# Tuning a nanobody against a Bacillales glutaredoxin domain

The target is a glutaredoxin domain-containing protein from Bacillales. The site is largely a cluster of loops, bordered by helix and strand residues.

Target sequence: MNKQVIVYSAQGCNECNMVKQMLTQEGIPFEVRDVLANPEYQQEVEKFGFMGIPVTVVEDQAVKGFNPDELKKLVELARN

Starting nanobody: EVQLVESGGGLVQAGGSLRLSCVASGIIFIFYGMAWYRQPPGNERDWVATILFSKPKYADSVKGRFTVSRDNAKNTLYLQMNSLEPEDTATYYCWDENNKIWGQGTLVTVSS

This is the structural model for those sequences.
């Protein structure tokens, strides 16, 4: 079974949609955390040290933005 | 196309106040950090303030005097500058942290 994958996102974010599409194409389920609907999630993004969304997290590893090479590393981590 | 346009600069006496504005177009502003930088005459650009979501950060030299804020509905970043000193004289720039884009700048001159 896959490890938990979290995508910090918001409605209207095209780059966020690209990340979600890639994870879907990889067959990886993920939880969306909407940072505009929930200010708590804004604080979580800041704790990773990133200056915005999207942020994709698996365990203690995080990737900012749509970076296919880095995202593929997270996908492999999620698969074990 | 992303554009940042600063305004509100001018000549002000020491101890005075100014409010700078940066209007953004072509981006959805709330998704990432925005910053103010300034370039004193003959010097390099210095970081002044950053805001990510609702949390500002400030350079030590401006803490307590400057306030960064934004109006997401107007897609506008603000810098309220109080208790201005001659050392605050500079061209002030708006900076988009995500897209790495500068505005054209607005000149602030603080006289004694």

Numbering runs sequentially along each chain, not by an antibody scheme. At the start, the nanobody's CDR1 pairs with the backbone of the target loop carrying M51 and I53, CDR2 meets the helix bearing Q42 and E46, and CDR3 reaches K64. All structures and binding changes here come from a prediction model, not from measurement.

## Trial 1: T50S

T50, in CDR2, only grazes target M51. With serine there, predicted affinity is about the same, and the starting design remains the current lead. S50 has no steady contact, suggesting that the lost methyl contributes little.

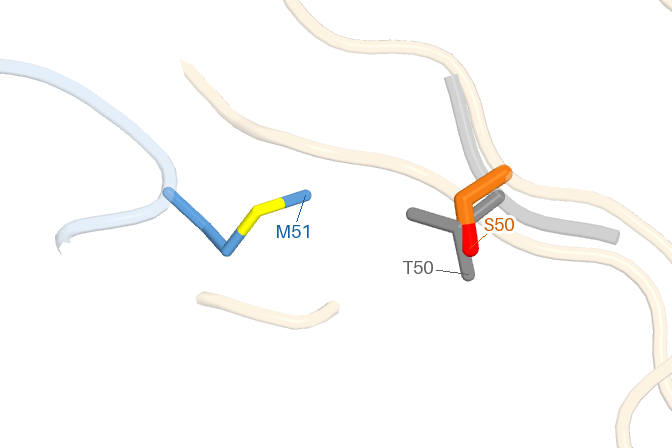
T50S beside target M51, with the old side chain gray, the new one orange and the target blue. The close-ups each come from a single predicted structure, whose polar contacts are dashed; the text follows the consensus of the predictions, so the two can differ.

## Trial 2: F31D/Y32F

In CDR1, F31 rests against target A10, G12, C13 and I53 and shares a backbone hydrogen bond with I53, while Y32 brushes M51 and G52. Predicted affinity decreases, and the pair is dropped. The model cannot place the nanobody reliably. Burying a charge where the F31 ring sat is a plausible cause, though the swaps are not separated.

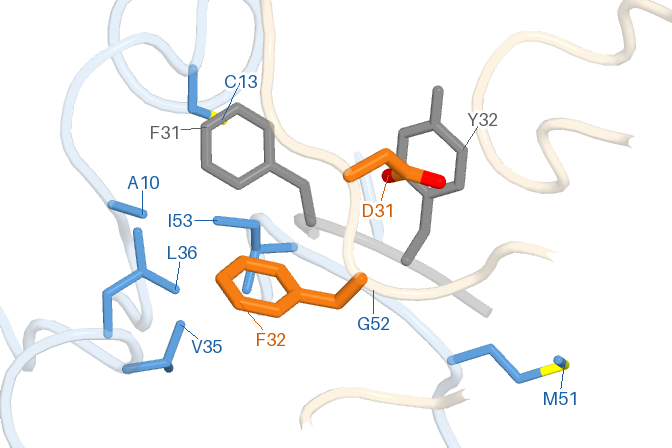
F31D/Y32F with target A10, C13, M51, G52 and I53.

## Trial 3: I28T/N98Q

I28 in CDR1 skims target G12, and N98 in CDR3 hydrogen-bonds to target K64. The variant is about as likely to bind, by the model, so neither swap is kept. T28 makes no lasting contact, and Q98 preserves the bond to K64, as one might expect of another amide.

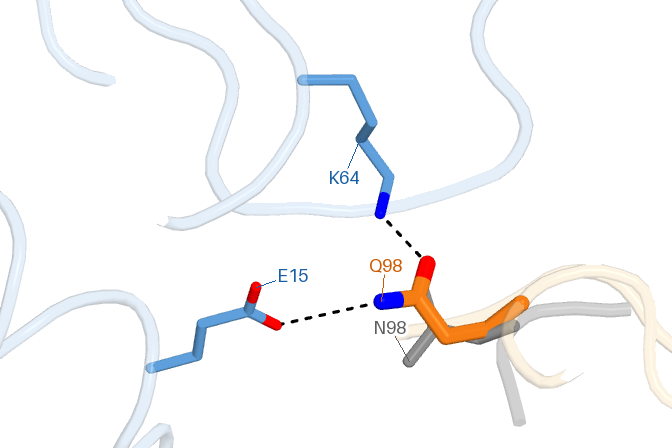
N98Q with target E15 and K64.

## Trial 4: I30Q/N98F

I30 lies against target L36, and N98 has its hydrogen bond to target K64. Predicted affinity increases greatly, making this the current lead.

F98 settles against target M51, G52, I53, K64 and G65 and bonds to K64 through its backbone. Q30 hardly reaches L36, which the binder's F31 now contacts. The surface buried by the new ring is the likeliest explanation, although a contribution from Q30 cannot be excluded.

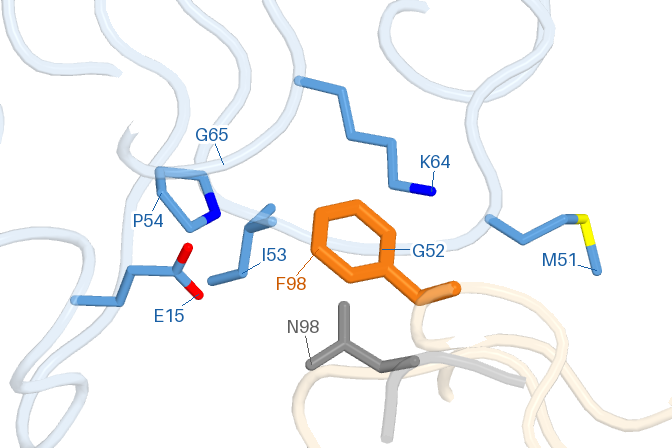
N98F with target M51, G52, I53, K64 and G65.

## Trial 5: L52N

The binder's L52, in CDR2, sits against target E46 and M51. Asparagine makes the design less likely to bind, by the model, and leucine stays. N52 touches the same residues and binder T50 closes on M51, but binder K55 loses its salt bridge to E46. A small polar amide probably covers the methionine less favorably.

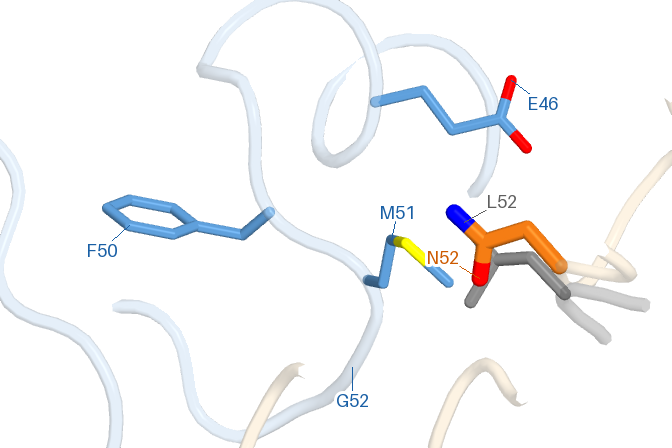
L52N with target E46, F50, M51 and G52.

## Trial 6: L52Y

The same leucine, against target E46 and M51, now becomes tyrosine. Predicted affinity increases, and Y52 joins the current lead.

Tyrosine keeps those contacts, leans on target Q42 and hydrogen-bonds to its backbone. Target L36 trades the binder's F31 for F53, and F98 extends to target F50 and V55. Tyrosine seems to suit this spot by pairing a nonpolar face with a hydroxyl that reaches the helix.

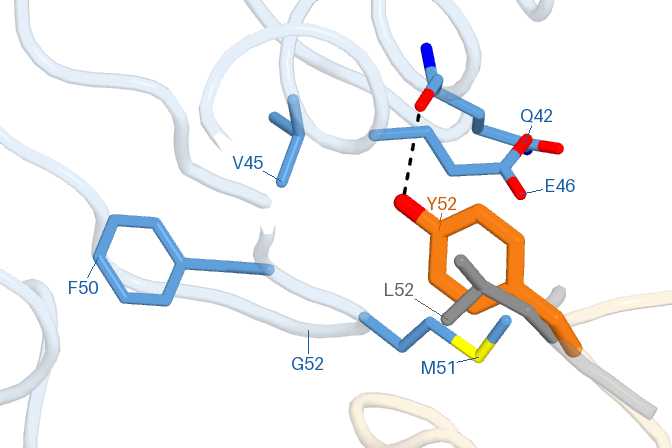
L52Y with target Q42, V45, E46 and M51.

## Trial 7: I28R/F98L

I28 only grazes target G12, whereas F98 covers target F50 through I53, V55, K64 and G65. Predicted affinity decreases sharply, and both swaps are discarded. Neither R28 nor L98 holds a steady contact. Position 98 has much more to lose, which suggests that a branched aliphatic group cannot stand in for the flat ring.

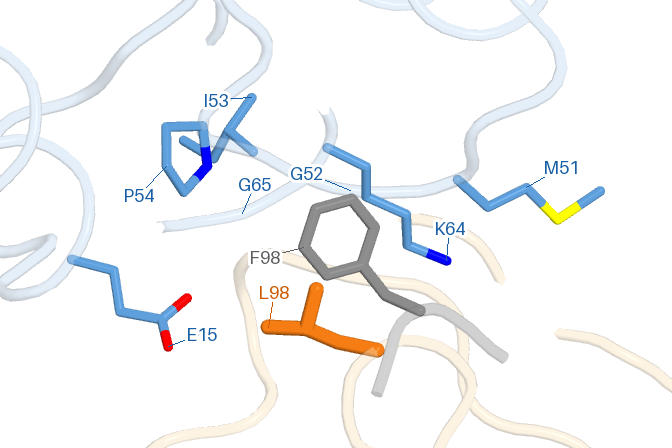
F98L with target M51, G52, I53, K64 and G65.

## Trial 8: P56I

P56, in CDR2, has no stable contact with the target. Isoleucine leaves predicted affinity essentially unchanged and is not adopted. It makes no steady contact either, and the loop apparently does not depend on proline's rigidity.

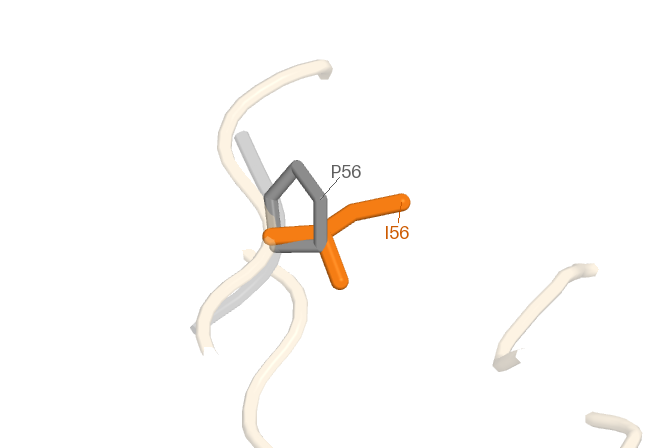
P56I, with no target residue near enough to draw.

## Trial 9: F31Y/F53W

F31 nestles against target A10, G12, C13 and I53, and the binder's F53 against target V35, L36 and Q42. With both rings enlarged, the nanobody is less likely to bind, by the model, so the phenylalanines stay.

Y31 gains a hydrogen bond to the G12 backbone but leaves A10, and W53 adds target I53. Target E46 gains a salt bridge from binder K57 while losing its contact with Y52. The extra bulk may shift the fit, but these mixed changes do not clearly explain the decrease.

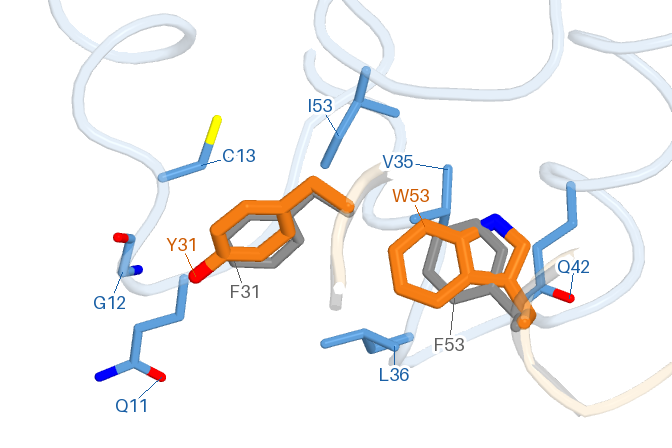
F31Y/F53W with target G12, C13, V35, L36, Q42 and I53.

## Trial 10: Y52L/F98M

Y52 spans target Q42, E46 and M51, and F98 covers the patch from target F50 across to G65. The pair brings a large decrease in predicted affinity and is set aside.

L52 gives up Q42 and its hydrogen bond. M98 keeps the backbone bond to K64 but lies only against G52 and K64. Leucine already trails tyrosine in trial 6, and the flexible methionine's poorer coverage probably adds to that cost.

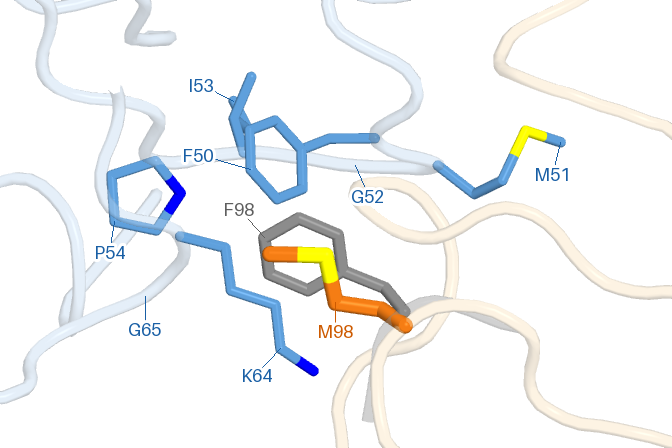
F98M with target F50, G52, I53, K64 and G65.

## Trial 11: F29L/M34I

Neither F29 nor M34, both in CDR1, is in steady contact with the target. Predicted affinity increases, and both swaps enter the current lead.

The new side chains also stay off the target. Elsewhere, binder Q30 settles on target L36, K57 forms a salt bridge with target E46, and F98 loses target M51. Repacking within the nanobody may adjust how its loops sit, but no direct contact explains the gain or assigns it to either swap.

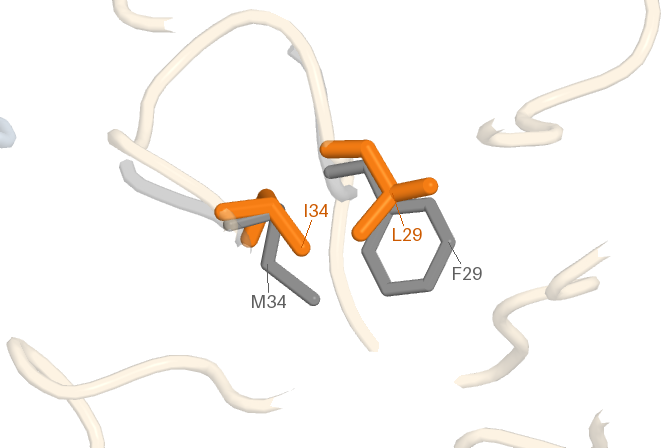
F29L/M34I, with no target residue near enough to draw.

## Trial 12: Y52H/E97D

Y52 lies on target Q42, E46 and M51 and bonds to the Q42 backbone, while E97 in CDR3 just brushes target K64. By the model, this variant is less likely to bind, and the current lead stands.

H52 hydrogen-bonds to E46 but loses Q42, and D97 still brushes K64. The binder's K57 salt bridge disappears, and F98 exchanges target V55 for M51. Histidine's shorter reach may be responsible, though D97 could contribute.

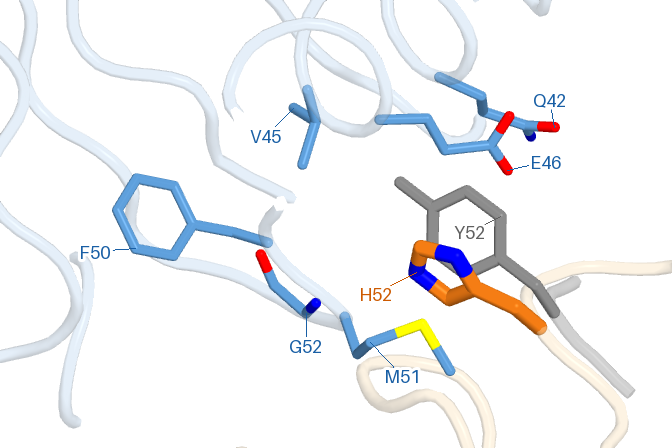
Y52H with target Q42, V45, E46 and M51.

## Trial 13: Y52I/F98M

These swaps replace the Y52 ring against target Q42, E46 and M51 and the F98 ring on the patch around target G52 and K64. Predicted affinity decreases steeply, and neither is kept. No dependable binding geometry emerges, so contacts cannot be read, but the result echoes the loss of both rings in trial 10.

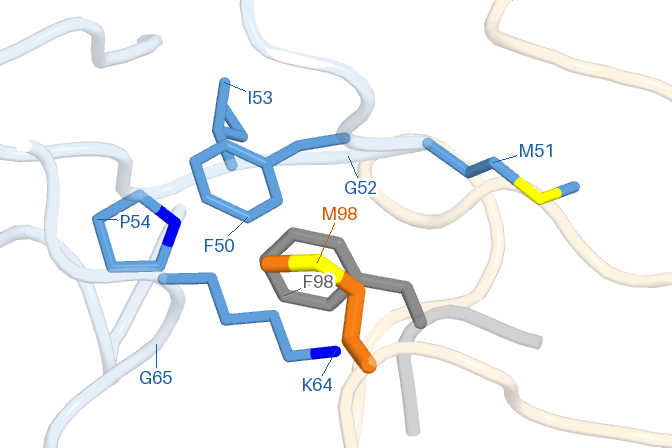
F98M with target F50, M51, G52, I53 and K64.

## Trial 14: Y32F/G33L

Y32 lightly touches target E15, M51, G52 and I53, and G33 pairs backbone to backbone with target M51. The variant is far less likely to bind, by the model, and is dropped. Its placement is uncertain. A leucine side chain may obstruct the close approach that glycine allows, although Y32F is never tested alone.

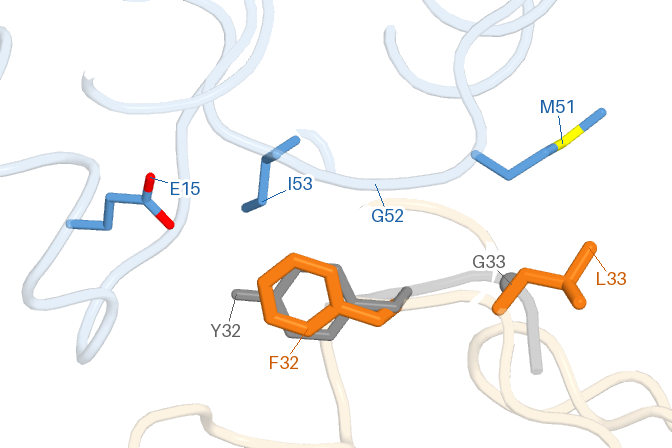
Y32F/G33L with target E15, M51, G52 and I53.

## Trial 15: G33S/T50I

Both binder positions face target M51, G33 through its backbone hydrogen bond and T50 with a glancing touch. Predicted affinity decreases greatly, leaving the current lead in place. The model settles on no convincing complex. Even serine may be too large at 33, or isoleucine may crowd the same methionine.

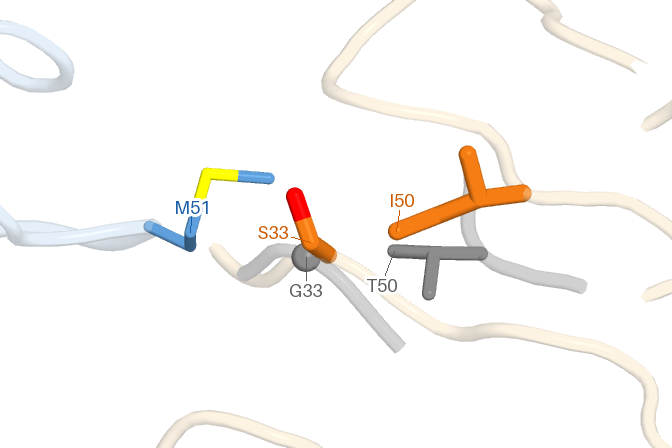
G33S/T50I with target M51.

## Trial 16: G33M/F53Y

G33 holds the backbone of target M51, while the binder's F53 rests on target V35, L36 and Q42. Binding becomes much less likely, by the model, and the swaps are rejected. Again there is no reliable pose. Every G33 replacement shares this result, which points to a need for glycine, though each comes with another swap.

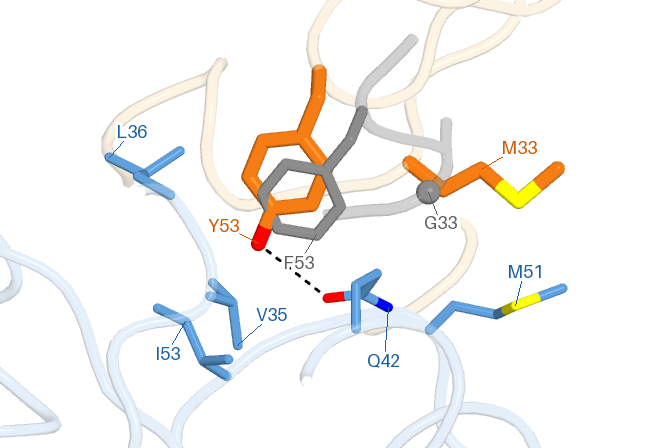
G33M/F53Y with target V35, L36, Q42, M51 and I53.

## Trial 17: Y32L/F98G

Y32 skims target E15 and M51 through I53, and F98 lies against target F50, G52, I53, V55, K64 and G65. There is a large decrease in predicted affinity, so both aromatics stay.

L32 makes only faint contacts, and G98 scarcely reaches K64. Binder Q30 leaves target L36, and binder K100 no longer sits near the like charge of K64. Any relief from that repulsion is probably outweighed by the missing F98 ring.

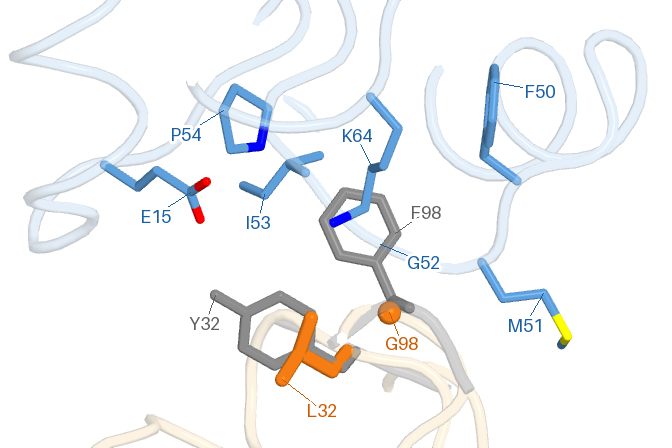
Y32L/F98G with target E15, F50, M51, G52, I53 and K64.

## Trial 18: F31R

F31 sits among target A10, G12, C13 and I53, with its backbone bonded to I53. Arginine decreases predicted affinity sharply and is not kept. The model finds no trustworthy pose, plausibly because this largely nonpolar spot cannot accommodate a long, charged side chain.

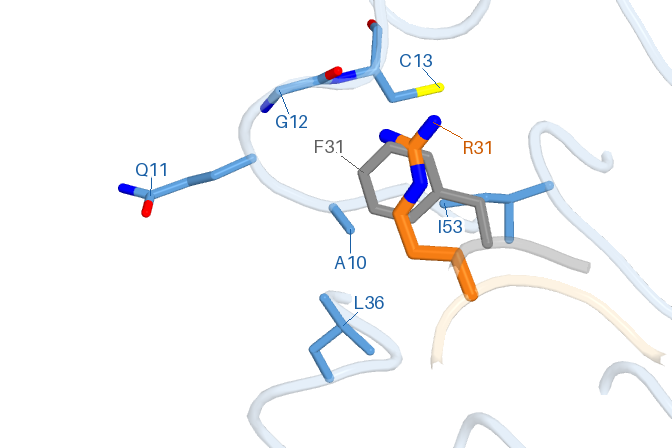
F31R with target A10, G12, C13, L36 and I53.

## The final design and what the target wants

The best design comes from trial 11 and carries F29L/I30Q/M34I/L52Y/N98F. Its predicted affinity is far above that of the start, and its interface is modelled with confidence.

Final sequence: EVQLVESGGGLVQAGGSLRLSCVASGIILQFYGIAWYRQPPGNERDWVATIYFSKPKYADSVKGRFTVSRDNAKNTLYLQMNSLEPEDTATYYCWDEFNKIWGQGTLVTVSS

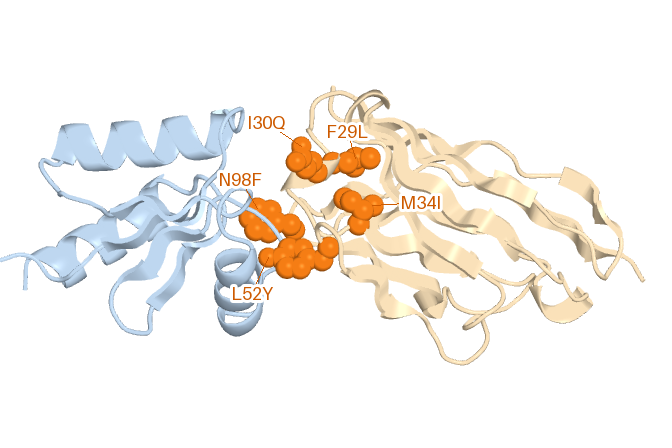
The final complex, with the target pale blue, the binder pale orange and the side chains that differ from the start as orange spheres.

The predictions favor aromatic side chains arranged around a backbone pairing with target M51 and I53. Phenylalanine at binder position 98 covers the surface between that loop and target K64 and G65. Tyrosine at binder 52 lies on target M51 and E46 while bonding to the Q42 backbone. The binder's F31 fits beside target A10 and C13, its F53 rests on target V35 and L36, and its K57 offers a positive charge to target E46. Glycine at binder 33 appears to let the backbones meet, and L29 with I34 seems to help indirectly.

The predictions disfavor charge at binder 31, smaller or nonaromatic replacements for Y52 and F98, and enlarging F31 and F53 together. Side chains at 33 also look best avoided, though that evidence, like the evidence at 98, comes from paired swaps.